Designing a minibinder against a tellurite resistance protein

This site on a tellurite resistance protein from Oscillatoriales poses a problem of mixed chemistry. Its helices present hydrophobic side chains among many acidic ones, and its loops expose backbone groups, so a binder has to cover nonpolar surface without stranding polar atoms away from water.

The target sequence: MSKYDKLFKTYAKSTEKLTPVEALFAITLIVVYADGQMSEQQSELLHELMASGAMIGYVEEDIYKISAKVDKIWDRQGTSALFNAAIEALPDDMVEDAFAVAATFAIVDGKVTPEESVYLEKLAQALKIPAETAPRLIAEAWDNYRRSE

The starting 75-residue minibinder: QRESRQDRPVLEEIRRRVDADPEEFIEDLERDVASDNPVKQFIAKYQARLFVKNARRLGPRYEEYRDEVLEIYRQ

Predicted complex (target, then binder):
Amino acid sequence: MSKYDKLFKTYAKSTEKLTPVEALFAITLIVVYADGQMSEQQSELLHELMASGAMIGYVEEDIYKISAKVDKIWDRQGTSALFNAAIEALPDDMVEDAFAVAATFAIVDGKVTPEESVYLEKLAQALKIPAETAPRLIAEAWDNYRRSE
Amino acid sequence: QRESRQDRPVLEEIRRRVDADPEEFIEDLERDVASDNPVKQFIAKYQARLFVKNARRLGPRYEEYRDEVLEIYRQ
């Protein structure tokens, strides 16, 4: 049983609401959780996402404020609560982009671990991404990776 | 402009921490990049990256620790 199976079996509810930007940050960080260590490439990509507003546009709140809120939920309530808060906070018109970002983070090192693969599957289900759309978004992330190589 | 406005508060925190106790700052970076908390990992790696990128501009005190911080960043 993967560590991500517990995310979907345990009902955990955060008392704090996330913004869409905070939700995207949280979803991305949970990808890293599976590996136990953030790679240099993942760190640079997340920095670019949060610092420059890549893929999500303008980011008004500073990184310390965003990270502190996500860290507080992680620290007090655990990964399952954080994941559920993030799913609740994403607008419906952002779910495919959020999944694409998560897939890109998982792929940025040139391989996807079994744990990351399970997470992406569960994320697609939680975001209600159609069954044929998630594989296409993952394939597009691989195509982008190969072109940047 | 490659450097974002988000970098400024991180650089201010680095300066504040290093002015107060550079060895404690380094120890905290080393601890946090090895943490199983991905938020702490991210913030520590962000701080380490900016420290290394800006060490020459920030001064000789920062240059003294640059190689050590670079090693921490690459963990």
């Amino acid at each position: 049983m993967s560590k991500y199976d517990k995310l979907f079996k345990t009902y955990a509810k955060s008392t704090e609401k996330l913004t869409p930007v905070e939700a995207l940050f949280a979803i991305t960080l949970i990808v890293v959780y599976a590996d136990g260590q953030m790679s240099e490439q993942q760190s640079e990509l997340l920095h670019e996402l949060m610092a420059s507003g890549a893929m999500i546009g303008y980011v008004e709140e500073d990184i310390y404020k965003i990270s502190a809120k996500v860290d507080k939920i992680w620290d007090r309530q655990g990964t399952s609560a954080l994941f559920n808060a993030a799913i609740e906070a994403l607008p419906d018109d952002m779910v495919e982009d959020a999944f694409a970002v998560a897939a890109t983070f998982a792929i940025v090192d040139g391989k996807v671990t079994p744990e990351e693969s399970v997470y992406l599957e569960k994320l697609a289900q939680a975001l209600k991404i159609p069954a044929e759309t998630a594989p296409r978004l993952i394939a597009e992330a691989w195509d982008n990776y190969r072109r940047s190589e | 402009q490659r450097e974002s406005r988000q970098d400024r508060p991180v650089l201010e925190e680095i300066r504040r921490r290093v002015d107060a106790d550079p060895e404690e700052f380094i120890e905290d970076l080393e601890r946090d990049v090895a943490s199983d908390n991905p938020v702490k990992q991210f913030i520590a790696k962000y701080q380490a990256r900016l420290f290394v990128k800006n060490a020459r501009r920030l001064g000789p005190r920062y240059e003294e620790y640059r190689d050590e911080v670079l090693e921490i960043y690459r963990q």

All structures and binding changes described here came from computation, and none was measured.

In the starting model, binder helix 3 lay across the site, with its F42 among target F25, M38, L46, H47 and I63, while helices 1 and 4 added flanking contacts. Each mutant was built on the best design so far, called the baseline, and compared with it. Residues belong to the binder unless marked as the target's.

1. The first mutant combined D7L in helix 1 with V39H in helix 3. D7 had hydrogen-bonded to target H47, and V39 had rested against target S67, V70 and D71. The pair was expected to reduce affinity greatly, and the start remained the baseline. The mutant could not be placed reliably on the target. Losing a hydrogen bond or crowding the valine's niche with a ring could each have been responsible.

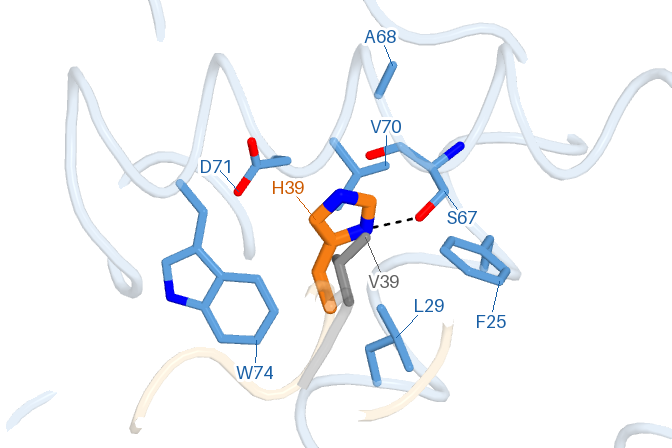
V39H near target S67, V70 and D71, with the old side chain in gray, the new one in orange and target residues in blue. Dashes in these pictures mark polar contacts in a single prediction; the discussion ignores those that don't recur across predictions.

2. I43F and Y73W enlarged residues in helices 3 and 4. I43 had touched target Y64 and S67, while Y73 had lain against target E40 and hydrogen-bonded to target E44. This mutant came out far behind in the prediction and was dropped. No dependable binding geometry emerged. The bigger rings may not have fitted, though neither could be blamed individually.

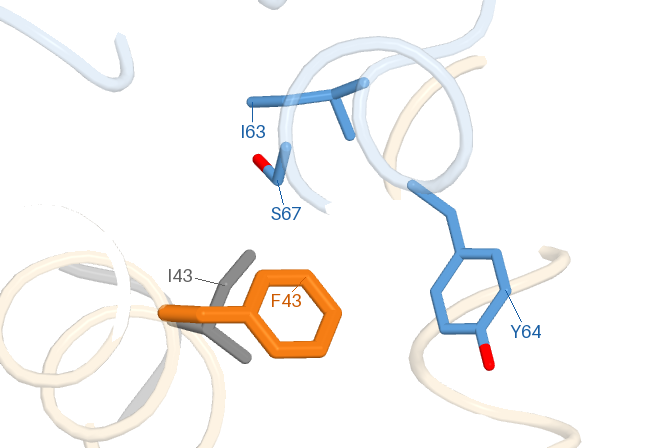
I43F beside target I63, Y64 and S67.

3. Q6I and K45V introduced branched hydrophobic side chains. Q6, in helix 1, had touched target A51 and D62 and hydrogen-bonded to the backbone of target E61 and I63. K45, in helix 3, had bonded to the backbone of target M38 and touched target S43. The edits were predicted to destabilize the complex and were not kept. I6 met target M50, A51 and I63, but V45 only grazed target S43. Elsewhere, V39 reached target W74 and Y73 lost its bond to target E44. The added nonpolar contact probably failed to repay the lost hydrogen bonds.

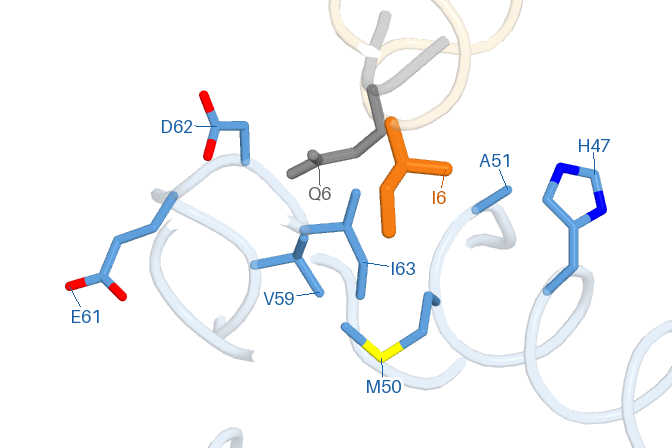
Q6I among target M50, A51, E61, D62 and I63.

4. E12A removed a carboxylate from helix 1, at a position with no persistent target contact. The mutant was expected to be a much weaker binder and was discarded. Its placement on the target was uncertain, and direct contacts did not explain the result.

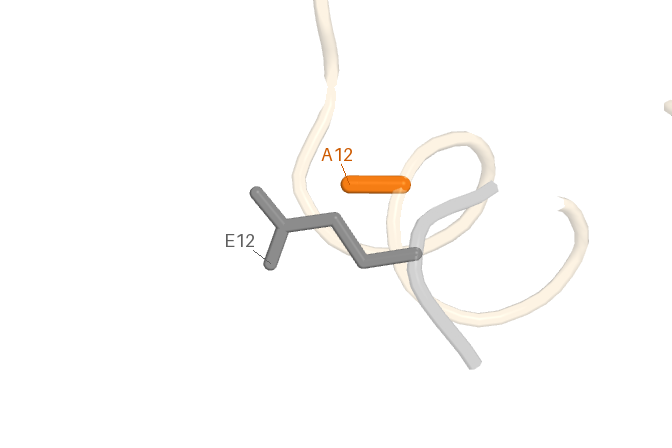
E12A, with no target residue close enough to draw.

5. D7N and V39E changed the aspartate that bonded to target H47 and the valine beside target S67, V70 and D71. Together they came out behind in the prediction, leaving the baseline unchanged. The model gave no trustworthy arrangement from which to read contacts. Repulsion between E39 and target D71 was a plausible cause, but D7N could also have contributed.

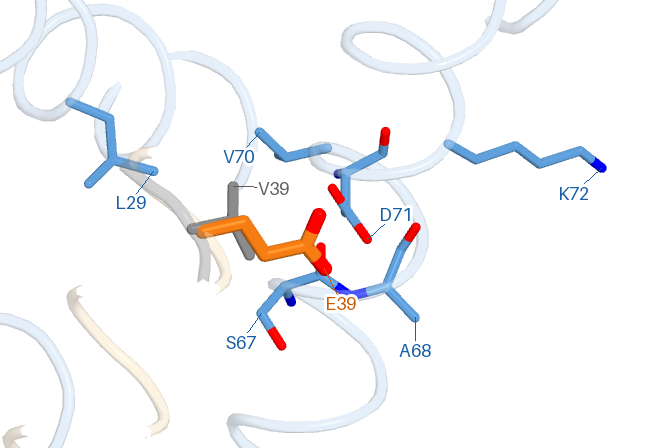
V39E overlaid on the earlier design's pose, near target S67, V70 and D71.

6. N37R changed a loop residue just before helix 3, where the asparagine had hydrogen-bonded to target D71. The edit was expected to enhance affinity, and this mutant became the baseline. R37 formed a salt bridge with target D71 and reached target D75, while V39 gained contact with target W74. A long, positively charged side chain probably suited these two acids, which sit one helical turn apart.

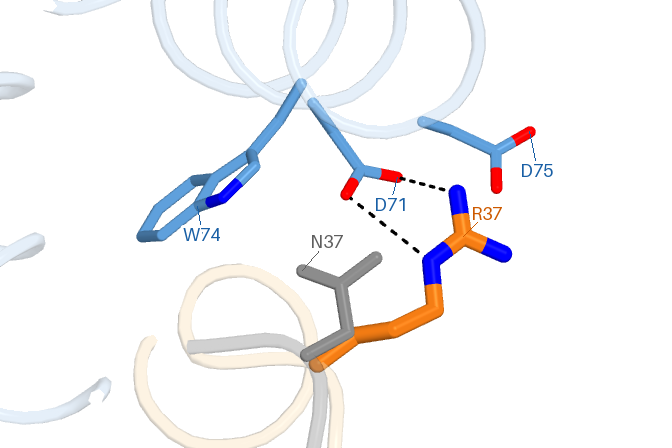
N37R with target D71, W74 and D75.

7. R37K was paired with Q75F at the binder's C terminus. R37 had engaged target D71 and D75, whereas Q75 had only brushed target Q37. The prediction put this mutant far behind, so neither edit was kept. The binder adopted a different pose, with K37 just reaching target E48 and F75 lacking a lasting partner. Lysine may have been unable to reproduce arginine's broad hydrogen-bonding head, although an effect of Q75F could not be excluded.

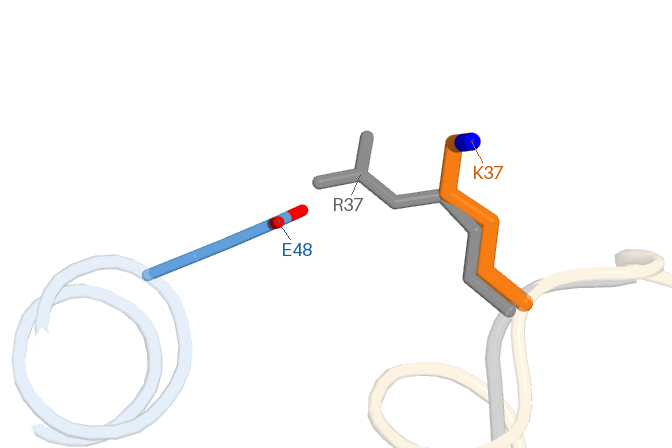
R37K near target E48, with the old binder overlaid on the new pose.

8. Q6W and P38Q came next. In this baseline, Q6 had touched target M50, A51 and D62 and bonded to the backbone of target E61 and I63. P38, at the start of helix 3, had sat against target V32 and W74. The pair was predicted to destabilize the complex severely and was set aside. No reliable pose was found. Tryptophan may have been too bulky for the loop, or glutamine too polar for the proline's hydrophobic neighbors.

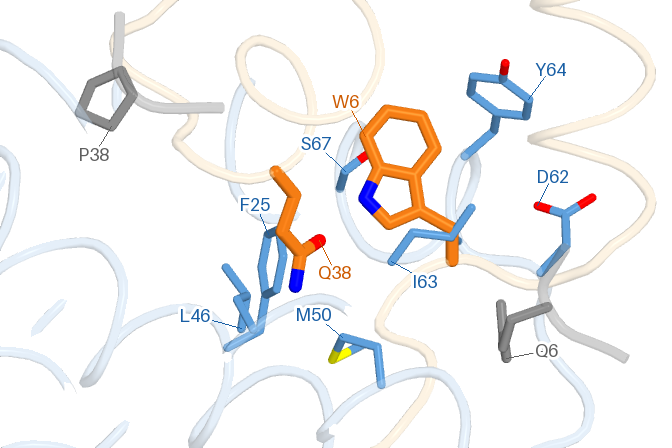
Q6W and P38Q overlaid on the earlier design's pose, with target residues including F25, M50, D62 and I63.

9. Q6N and P9L both fell in helix 1, where Q6 had bonded to the backbone of target E61 and I63 and P9 had touched target D62. This mutant came out ahead in the prediction, and both edits joined N37R in the baseline. N6 kept those backbone bonds and added one to the backbone of target M50, while L9 still met target D62. Contacts of R5 with target Y58 and of I43 with target Y64 disappeared. The shorter amide may have fitted the backbone better, and leucine may have steadied the helix, but their contributions were not separated.

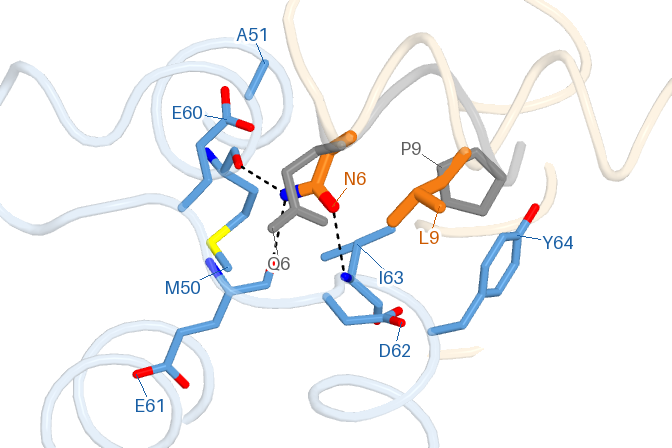
Q6N and P9L with target M50, E61, D62 and I63.

10. R37A shortened the arginine, which by then formed salt bridges with both target D71 and D75. A large reduction in affinity was predicted, and R37 stayed. A37 held no consistent contact, and the binder shifted to another pose. This single edit suggested that the arginine helped to fix the binder's orientation.

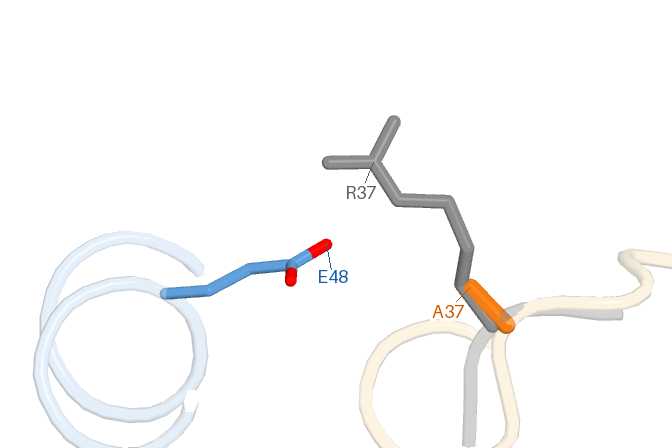
R37A with target E48, the old binder being overlaid on the new pose.

11. Q47K and Y73R added positive charge to helices 3 and 4. Q47 had hydrogen-bonded to target Y64, and Y73 had touched target E40. Predicted affinity was essentially unchanged, so the baseline stood. K47 lay against target Y64, and R73 formed a salt bridge with target E40. New hydrogen bonds linked E13 to target Y64, K45 to the backbone of target M38, and R49 to target S43, but R49 lost its salt bridge with target E44. The gains and losses may have cancelled.

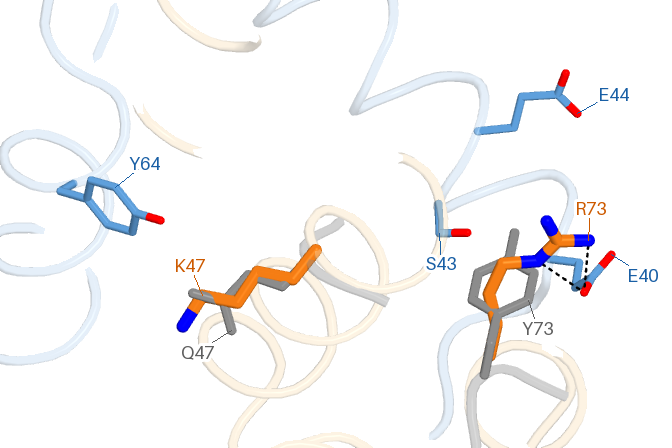
Y73R and Q47K with target E40, S43, E44 and Y64.

12. V39T replaced a methyl group with a hydroxyl, where the valine had nestled among target L29, S67, D71 and W74. The mutant came out about level in the prediction and was not adopted. T39 touched target V70, D71 and W74 and hydrogen-bonded to that aspartate. P38, I43 and K45 gained contacts with target L29, Y64 and M38, respectively. Threonine's similar shape probably preserved the fit, with the new bond perhaps only repaying the cost of burying a hydroxyl.

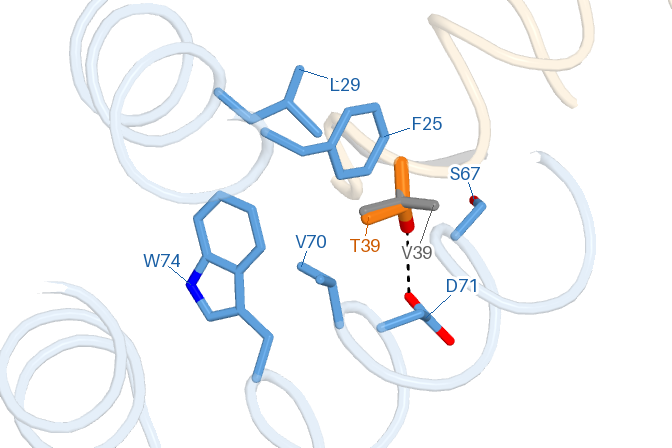
V39T among target L29, S67, V70, D71 and W74.

13. I43M accompanied R61K in helix 4. I43 had contacted target S67, and R61 had no regular target partner. The result was expected to be a weaker binder and was passed over. M43 spread across target I63, Y64 and S67, while K61 remained unengaged. Y73 gained a hydrogen bond to target S43, but Q47 lost its bond to target Y64. The longer methionine may have disturbed its neighbors, though R61K was not tested separately.

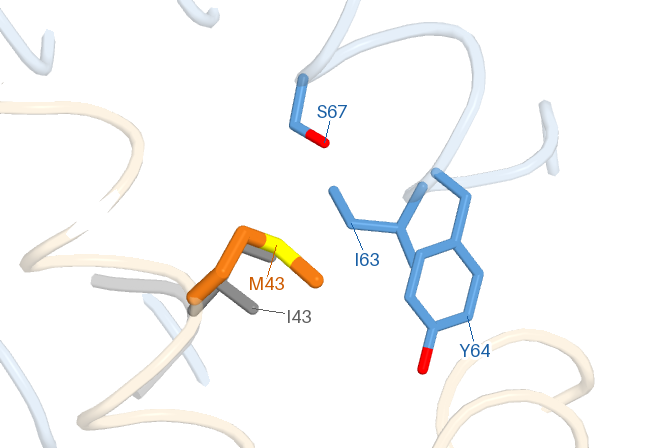
I43M next to target I63, Y64 and S67.

14. V10Y and K45H put rings into helices 1 and 3, where V10 had touched target Y64 and K45 had touched target S43. The edits were predicted to destabilize the complex greatly and were dropped. Both positions kept their partners, and Y10 added a hydrogen bond to target D62 and H45 one to the backbone of target M38. S4 and N6 also bonded to target E60. However, N6 lost its bond to the backbone of target M50, L9 left target D62, and E13 left target Y64. The tyrosine may have pushed helix 1 out of position, although K45H could have shared the blame.

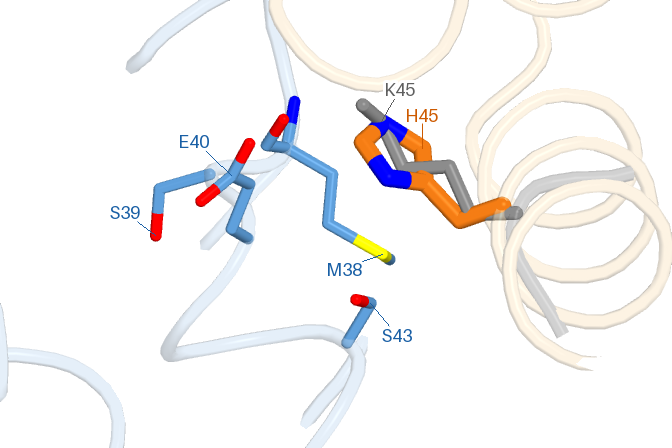
K45H with target M38, S39, E40 and S43.

15. E27A removed a charge from helix 2, where the glutamate had no sustained contact with the target. Expected affinity hardly moved, and the baseline was retained. A27 made no lasting contact either, consistent with a position outside the interface.

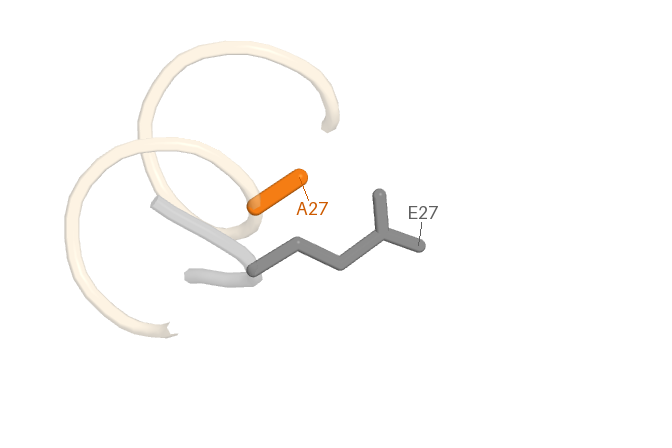
E27A, with no target residue within drawing distance.

16. V39T was combined with Y73V. V39 had sat among target L29, S67, D71 and W74, and Y73 against target E40. The complex was predicted to be about as stable as the baseline, which was kept. T39 again hydrogen-bonded to target D71, while V73 had no persistent partner. I43 and K45 gained contacts with target Y64 and M38, and R49 traded its salt bridge with target E44 for a hydrogen bond to target S43. Since V39T alone had been neutral, the tyrosine probably contributed little.

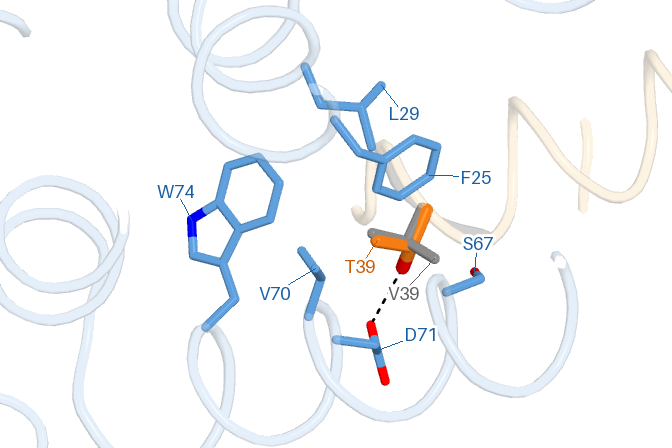
V39T with target F25, L29, V70, D71 and W74.

The best design was mutant 9, carrying Q6N, P9L and N37R. It came out far ahead of the start in the prediction, with a confidently modelled interface.

Its sequence: QRESRNDRLVLEEIRRRVDADPEEFIEDLERDVASDRPVKQFIAKYQARLFVKNARRLGPRYEEYRDEVLEIYRQ

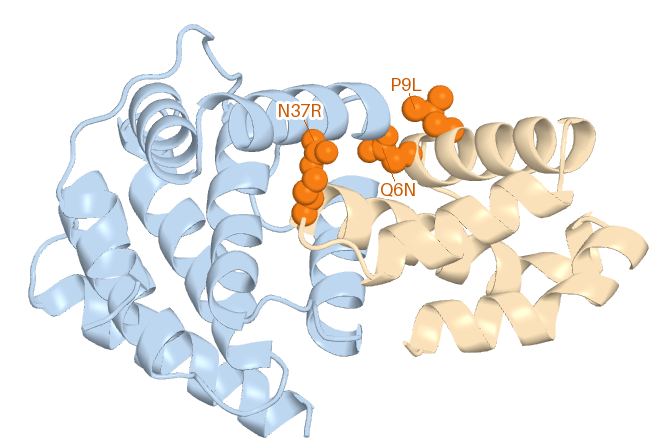
The final complex, with the target in pale blue, the binder in pale orange and side chains that differ from the start as orange spheres.

For this target, the predictions favored arginine at binder position 37, facing target D71 and D75, as the best-supported single choice. They also favored a small amide at position 6, bonding to the backbone of target M50, E61 and I63, together with leucine at 9. Position 39 suited a compact, branched valine or threonine. F42 and Y46 covered the center near target H47 and I63, and Q41 bonded to the backbone of target G36 and M38, but these were never edited, so their importance was inferred from contacts alone. Position 73 appeared to tolerate arginine or valine.

The predictions disfavored alanine at 37 and, for unexplained reasons, at 12. With the caveat that these edits came in pairs, they also disfavored lysine at 37, hydrophobic residues at 6, larger side chains at 10, 39 and 43, and the replacements tried for D7, P38 and K45. Extra contacts were not enough by themselves, since several mutants gained them without any rise in predicted affinity.